Side-chain swaps in a minibinder against a Nitrosopumilus HPt domain-containing protein

Target sequence: MSDEFIKIATEEINEEIQAISTILKSCKDNDDVYQNSKDLQSHTHKIKGLAPMMGQEGLGAICSTLDAILKQINDGKKVEGIFDILFEALPHMENSMSQSNYDMNGISDKITNFSSNLK

Starting minibinder, 65 residues: MFKLNEDITLDEFLDDFFEYYEMEDPEGFRRAFYKFYNSGISELEVKEYVVMFGYYAFDSPKWNQ

Backbone model:
Amino acid sequence: MSDEFIKIATEEINEEIQAISTILKSCKDNDDVYQNSKDLQSHTHKIKGLAPMMGQEGLGAICSTLDAILKQINDGKKVEGIFDILFEALPHMENSMSQSNYDMNGISDKITNFSSNLK
Amino acid sequence: MFKLNEDITLDEFLDDFFEYYEMEDPEGFRRAFYKFYNSGISELEVKEYVVMFGYYAFDSPKWNQ
Repeated sequence: MSDEFIKIATEEINEEIQAISTILKSCKDNDDVYQNSKDLQSHTHKIKGLAPMMGQEGLGAICSTLDAILKQINDGKKVEGIFDILFEALPHMENSMSQSNYDMNGISDKITNFSSNLK
Repeated sequence: MFKLNEDITLDEFLDDFFEYYEMEDPEGFRRAFYKFYNSGISELEVKEYVVMFGYYAFDSPKWNQ
């Protein structure tokens, strides 16, 4: 990857994370997530595609799982605990972009378990 | 998977890409990809990045099972 690609992709990923942050700060519960799930899914989907190209495999993995859950919510599924898991994931996503070798394993395991327990 | 096409304009290529994956918010993605082009990355390289993005976002078995 060229240095210019890395710079622009980093800026784009951070903009998408900030957009998610802004939405989640306006939410108080799962119902607010449902009302915003299309926008949230669009942001996580962009990160899912870009993060692996940057070598950010942990960020890509959690966004892949979150993208899949948000797609189900877009289709009308009610997902207990979705606000809490998104809100918990957010600081890990921010840290993954600002800290070298940031350990995503804890939050990744939590999101994977959350996803595995959905009907 | 979506394939590189050097023979069409970047706009036409992105239109084909958005249609192939039935993407929501194609204009948001177009603006994002044009950030690369407007930074001085060549049209061919931008198309290659579009193909790679599509692979990871839609086709990769690791991320899309």

The site on the HPt domain-containing protein was mostly helical. It comprised the target's N-terminal stretch, where nonpolar M1, F5, I8 and A9 lay among acidic E4, E12 and E15, a segment from H45 to M53, and a patch from E57 to S64. All structures and effects on binding described here were computed, not measured. Each step made one swap in the working design, meaning the best binder so far. Initially this was the starting sequence, which could not be placed on the target with confidence.

Step 1 made F58Y in binder helix 3, and the variant's affinity was estimated to be close to that of the working design. Y58 lay against target H45, but the parent offered no reliable pose for comparison. F58 was retained.

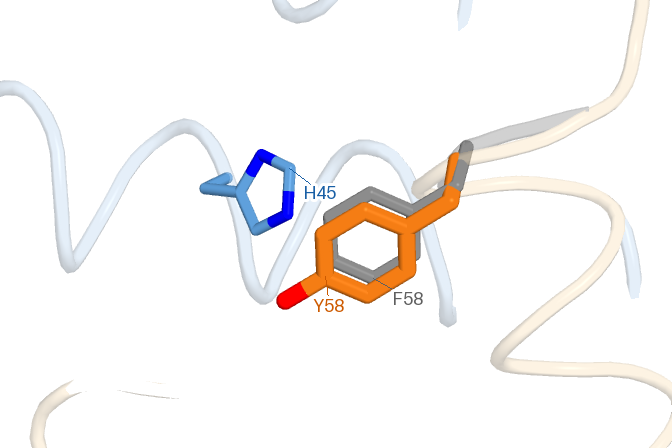
Binder swap F58Y beside target H45, with the old side chain in gray, the new one in orange and the target in blue. Each close-up shows one of several predicted models, with close polar atoms joined by dashes; the discussion ignores those that don't recur across predictions.

In step 2, the binder carrying A32L in helix 2 was predicted to outperform the working design by a wide margin. Where the parent's placement had been uncertain, L32 rested against target E12. The longer side chain may have supplied packing against the glutamate's methylene groups that alanine could not reach. A32L was carried forward.

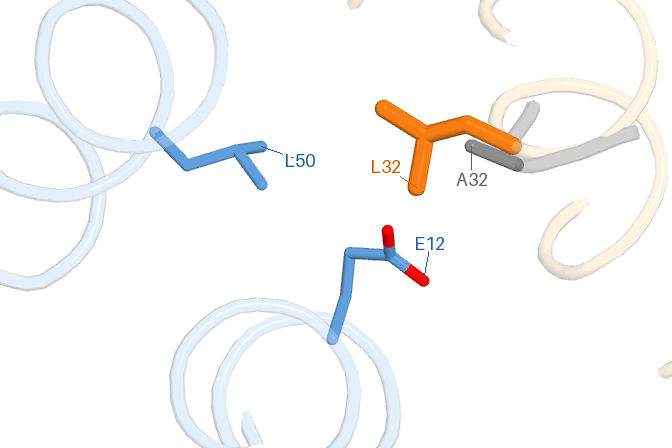
Binder swap A32L with target E12 and L50.

Step 3, Y49L in helix 3, read as a large loss in predicted affinity. Y49 had contacted target M1, F5 and M53, whereas the leucine variant could not be docked reliably. The broad ring probably bridged this nonpolar cluster in a way that a shorter, branched side chain could not. Y49 was kept.

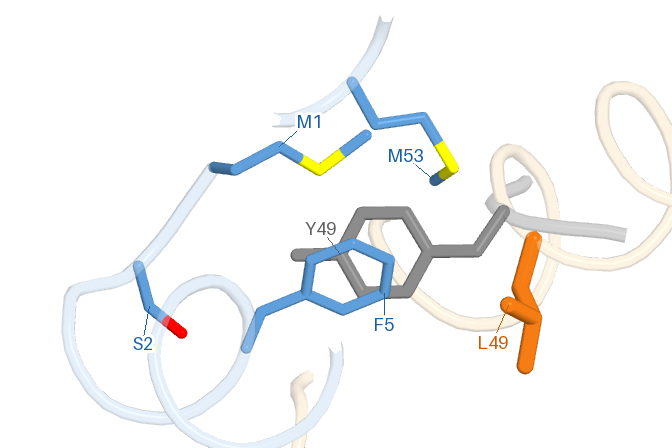
Binder swap Y49L with target M1, S2, F5 and M53.

Step 4 introduced G28L in helix 2, and the estimated affinity fell below that of the working design. G28 had made no persistent target contact, and L28 only grazed target S42 and K46. The added nonpolar bulk apparently found little to bury against these polar residues, and the swap was dropped.

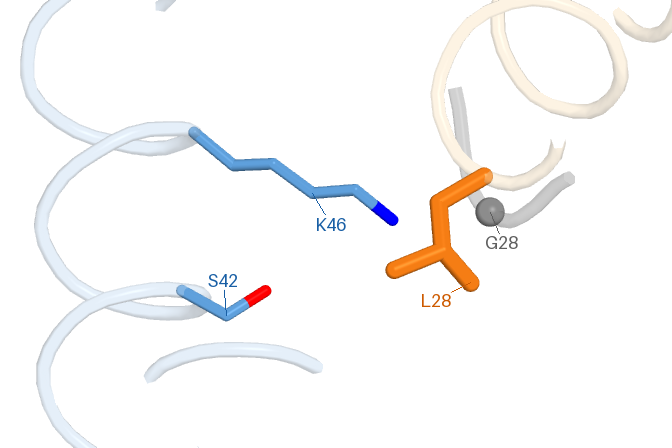
Binder swap G28L with target S42 and K46.

With K35R in helix 2, the binder of step 5 roughly matched the working design in modelled binding. K35 had formed salt bridges with target E12 and E15. R35 kept both and added one with target E11, while it and binder S39 came to lie against target I8. The extra contacts brought no clear benefit, perhaps because lysine already complemented the acidic patch. K35 stayed.

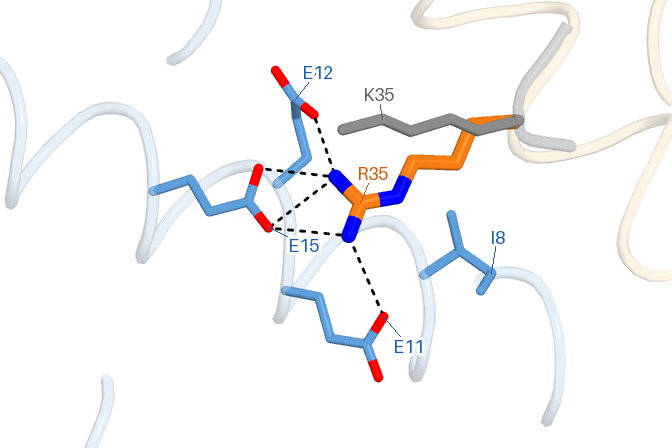
Binder swap K35R with target I8, E11, E12 and E15.

For step 6, S39T in helix 2, the prediction was a loss in affinity. S39 had rested against target E4, and T39 touched both E4 and I8, so the contacts did not explain the decline. Threonine's β-branch may have fitted poorly in the helix. The swap was discarded.

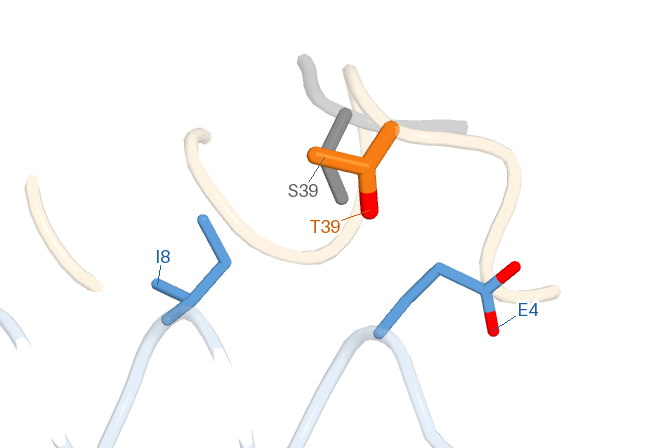
Binder swap S39T with target E4 and I8.

Step 7 made F58Y again, now alongside L32, and affinity was estimated to be higher than that of the working design. F58 had packed against target H45; Y58 kept that packing and added a hydrogen bond to the histidine, a plausible benefit of its hydroxyl. The contrast with step 1 suggested that this benefit depended on L32 being present. The working design became A32L/F58Y.

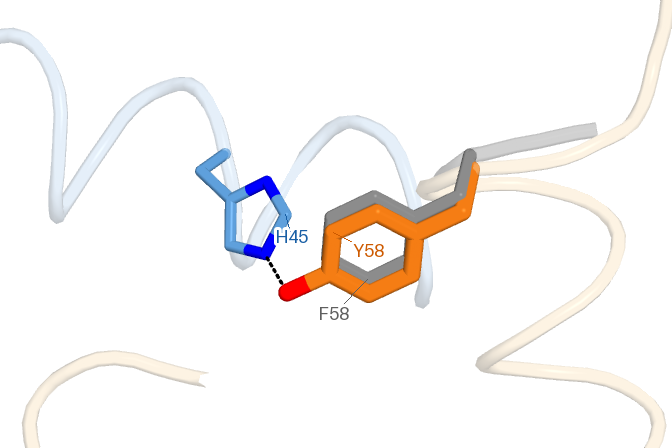
Binder swap F58Y with target H45.

In step 8, the binder bearing F53A in helix 3 was predicted to fall far short of the working design. F53 had covered target K46, G49 and L50, whereas A53 only brushed target G49 and M53. Binder L32 picked up target L50, but binder Y49 lost its hydrogen bond to the backbone of target S2. The ring probably filled the hollow left by the target's glycine, and F53 was retained.

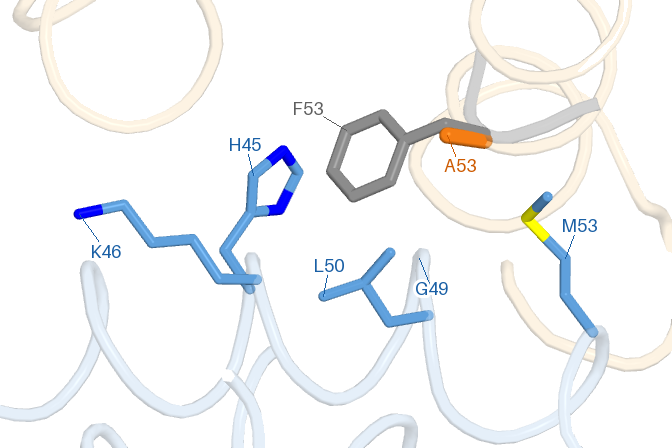
Binder swap F53A with target H45, K46, G49, L50 and M53.

Step 9, W63Y in the binder's C-terminal loop, came out as a gain in predicted affinity. Both residues lay against target P52, G60, A61 and S64 and made a backbone hydrogen bond to that serine. The unchanged contacts left the gain unexplained, although the smaller ring may have fitted more comfortably. The working design became A32L/F58Y/W63Y.

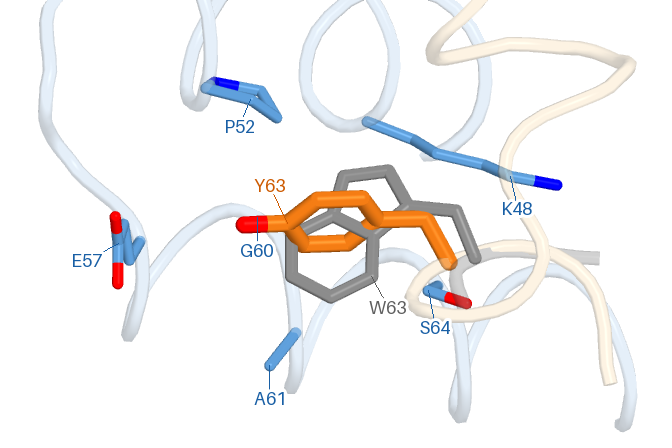
Binder swap W63Y with target K48, P52, E57, G60, A61 and S64.

Step 10 placed A57I in helix 3, and the estimated affinity was far below that of the working design. I57 kept the backbone hydrogen bond to target K48 and added contacts with target H45 and G49, while binder F53 reached target M53. With the binder's backbone already so near the target, the new contacts may have reflected crowding. A57 stayed.

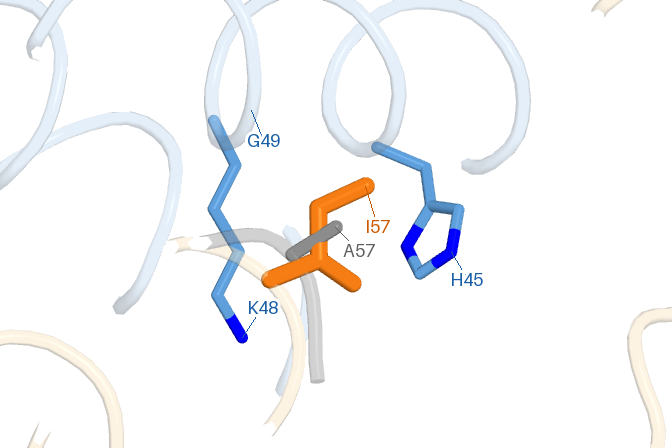
Binder swap A57I with target H45, K48 and G49.

The binder of step 11, carrying M52R in helix 3, was predicted to bind about as well as the working design. M52 had touched target M1 and M53, and R52 kept only the latter. Arginine's aliphatic stem may have stood in for methionine, with the M1 contact contributing little. The swap was not adopted.

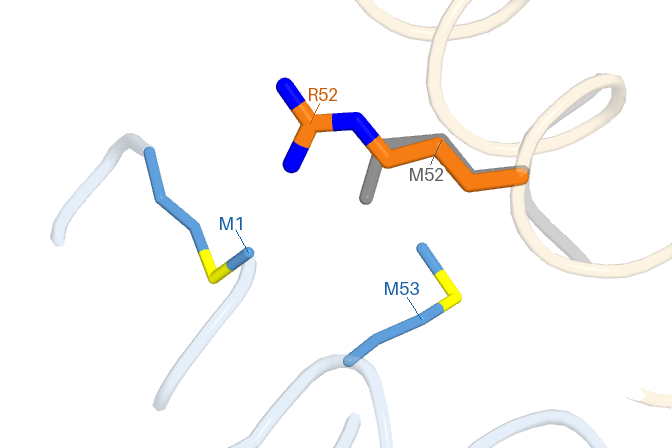
Binder swap M52R with target M1 and M53.

For step 12, Y56L in helix 3, the prediction was no real difference in affinity. Like tyrosine, leucine lay over target G49, P52 and M53, and binder Y63 gained a contact with target K48. Nonpolar coverage, aromatic or not, seemed sufficient here. Y56 remained.

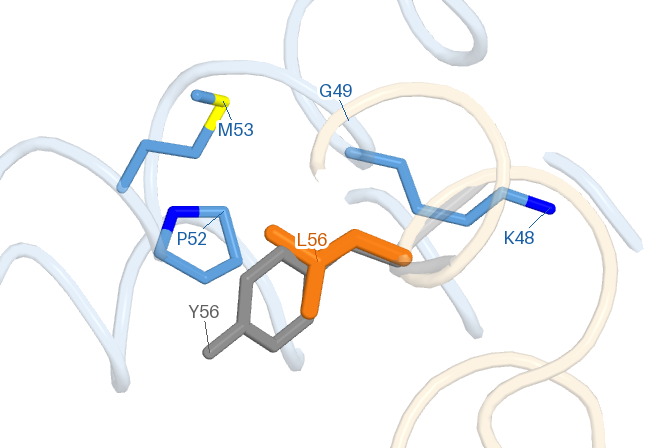
Binder swap Y56L with target K48, G49, P52 and M53.

Step 13 made N64Y in the C-terminal loop, and affinity was estimated to be lower than that of the working design. N64 had hydrogen-bonded to target K48, while Y64 found no lasting partner on the target. Losing that bond was the likely cost, and the swap was dropped.

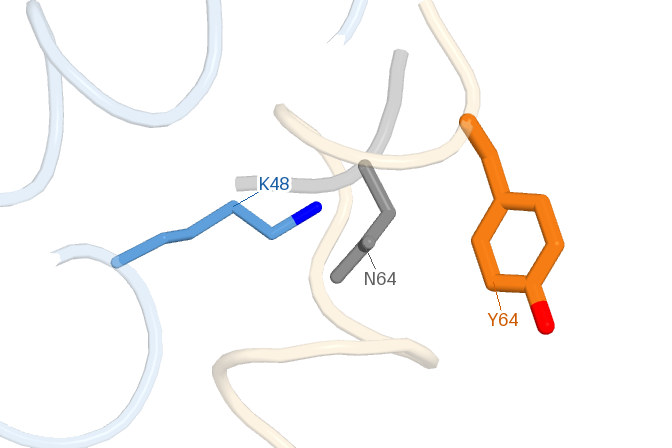
Binder swap N64Y with target K48.

In step 14, the binder carrying N64E underperformed the working design in modelled binding. Although glutamate could in principle pair with lysine, E64 lost the hydrogen bond to target K48 and held no stable contact in its place. Opposite charge alone appeared insufficient, and N64 was kept.

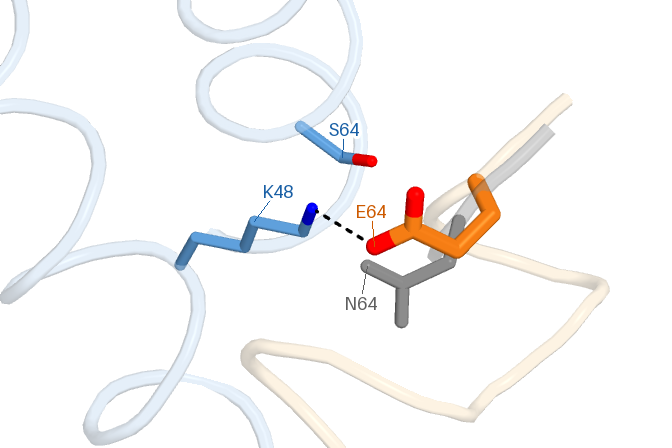
Binder swap N64E with target K48 and S64.

Step 15, N64Q, read as a loss in predicted affinity. Glutamine preserved the amide group but only skimmed target K48 and S64, without the hydrogen bond. One extra methylene probably moved the amide out of position. The working design was unchanged.

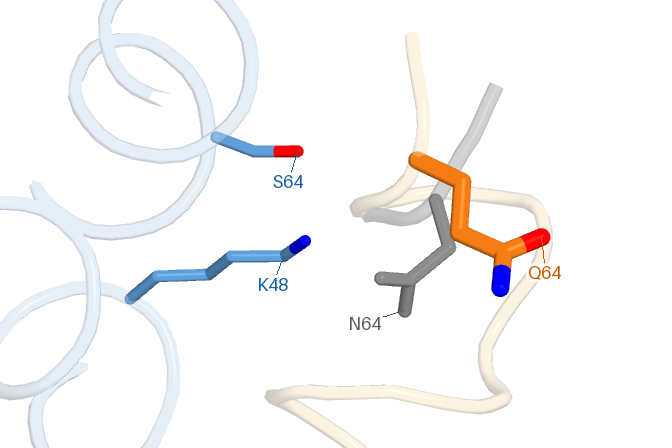
Binder swap N64Q with target K48 and S64.

Step 16 introduced E24W in a binder loop, and the estimated affinity was below that of the working design. E24 had made no consistent target contact, whereas W24 lay against target K38 and S42 and hydrogen-bonded to target Q41. Binder L32 and S39 gained contacts with target L50 and I8, respectively, and binder K35 exchanged packing against target I8 for a salt bridge with target E15. These changes did not account for the decline, though a large ring may have been ill suited to such polar surroundings. E24 was retained.

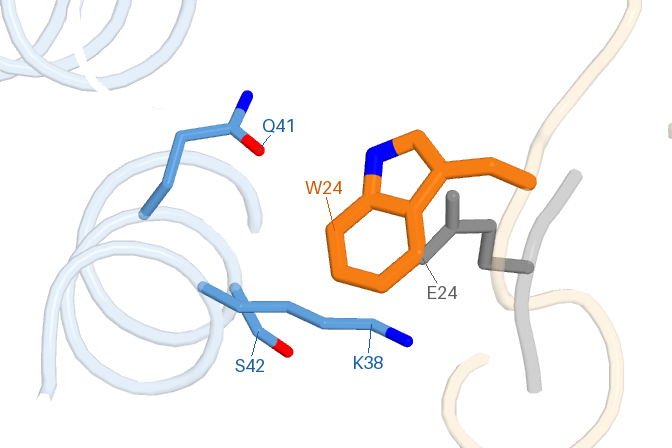
Binder swap E24W with target K38, Q41 and S42.

The best design overall was A32L/F58Y/W63Y, which had a confidently modelled interface and ranked far above the start in predicted binding.

Final sequence: MFKLNEDITLDEFLDDFFEYYEMEDPEGFRRLFYKFYNSGISELEVKEYVVMFGYYAYDSPKYNQ

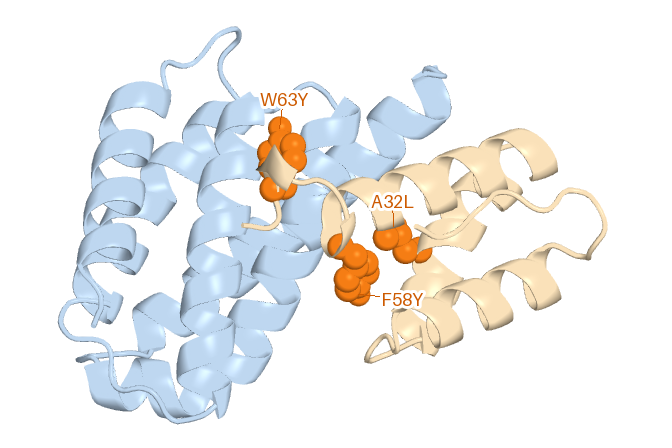
The final complex, with the target in pale blue, the binder in pale orange and the side chains changed by A32L/F58Y/W63Y as orange spheres.

Taken together, the predictions favored an aromatic core on binder helix 3, with Y49 against target M1, F5 and M53, and F53 over target K46, G49 and L50. The smaller residue tried at each was very costly, as was enlarging binder A57 to isoleucine. They also favored leucine over alanine at binder position 32, against target E12, and, with that leucine present, a hydrogen-bonding tyrosine at 58 beside target H45. In the binder's C-terminal loop, tyrosine was preferred to tryptophan at 63, and asparagine at 64, bonded to target K48, ranked above tyrosine, glutamate and glutamine.

Other binder positions were more permissive: 35 accepted lysine or arginine opposite the target's glutamates, 52 methionine or arginine, and 56 tyrosine or leucine. Binder F29, F36 and I41 added packing, and binder K62 formed a salt bridge with target E57, but these were never varied. The predictions argued against threonine at binder position 39 and against the bulky nonpolar residues tried at peripheral positions 24 and 28, where touching more of the target did not translate into better modelled binding.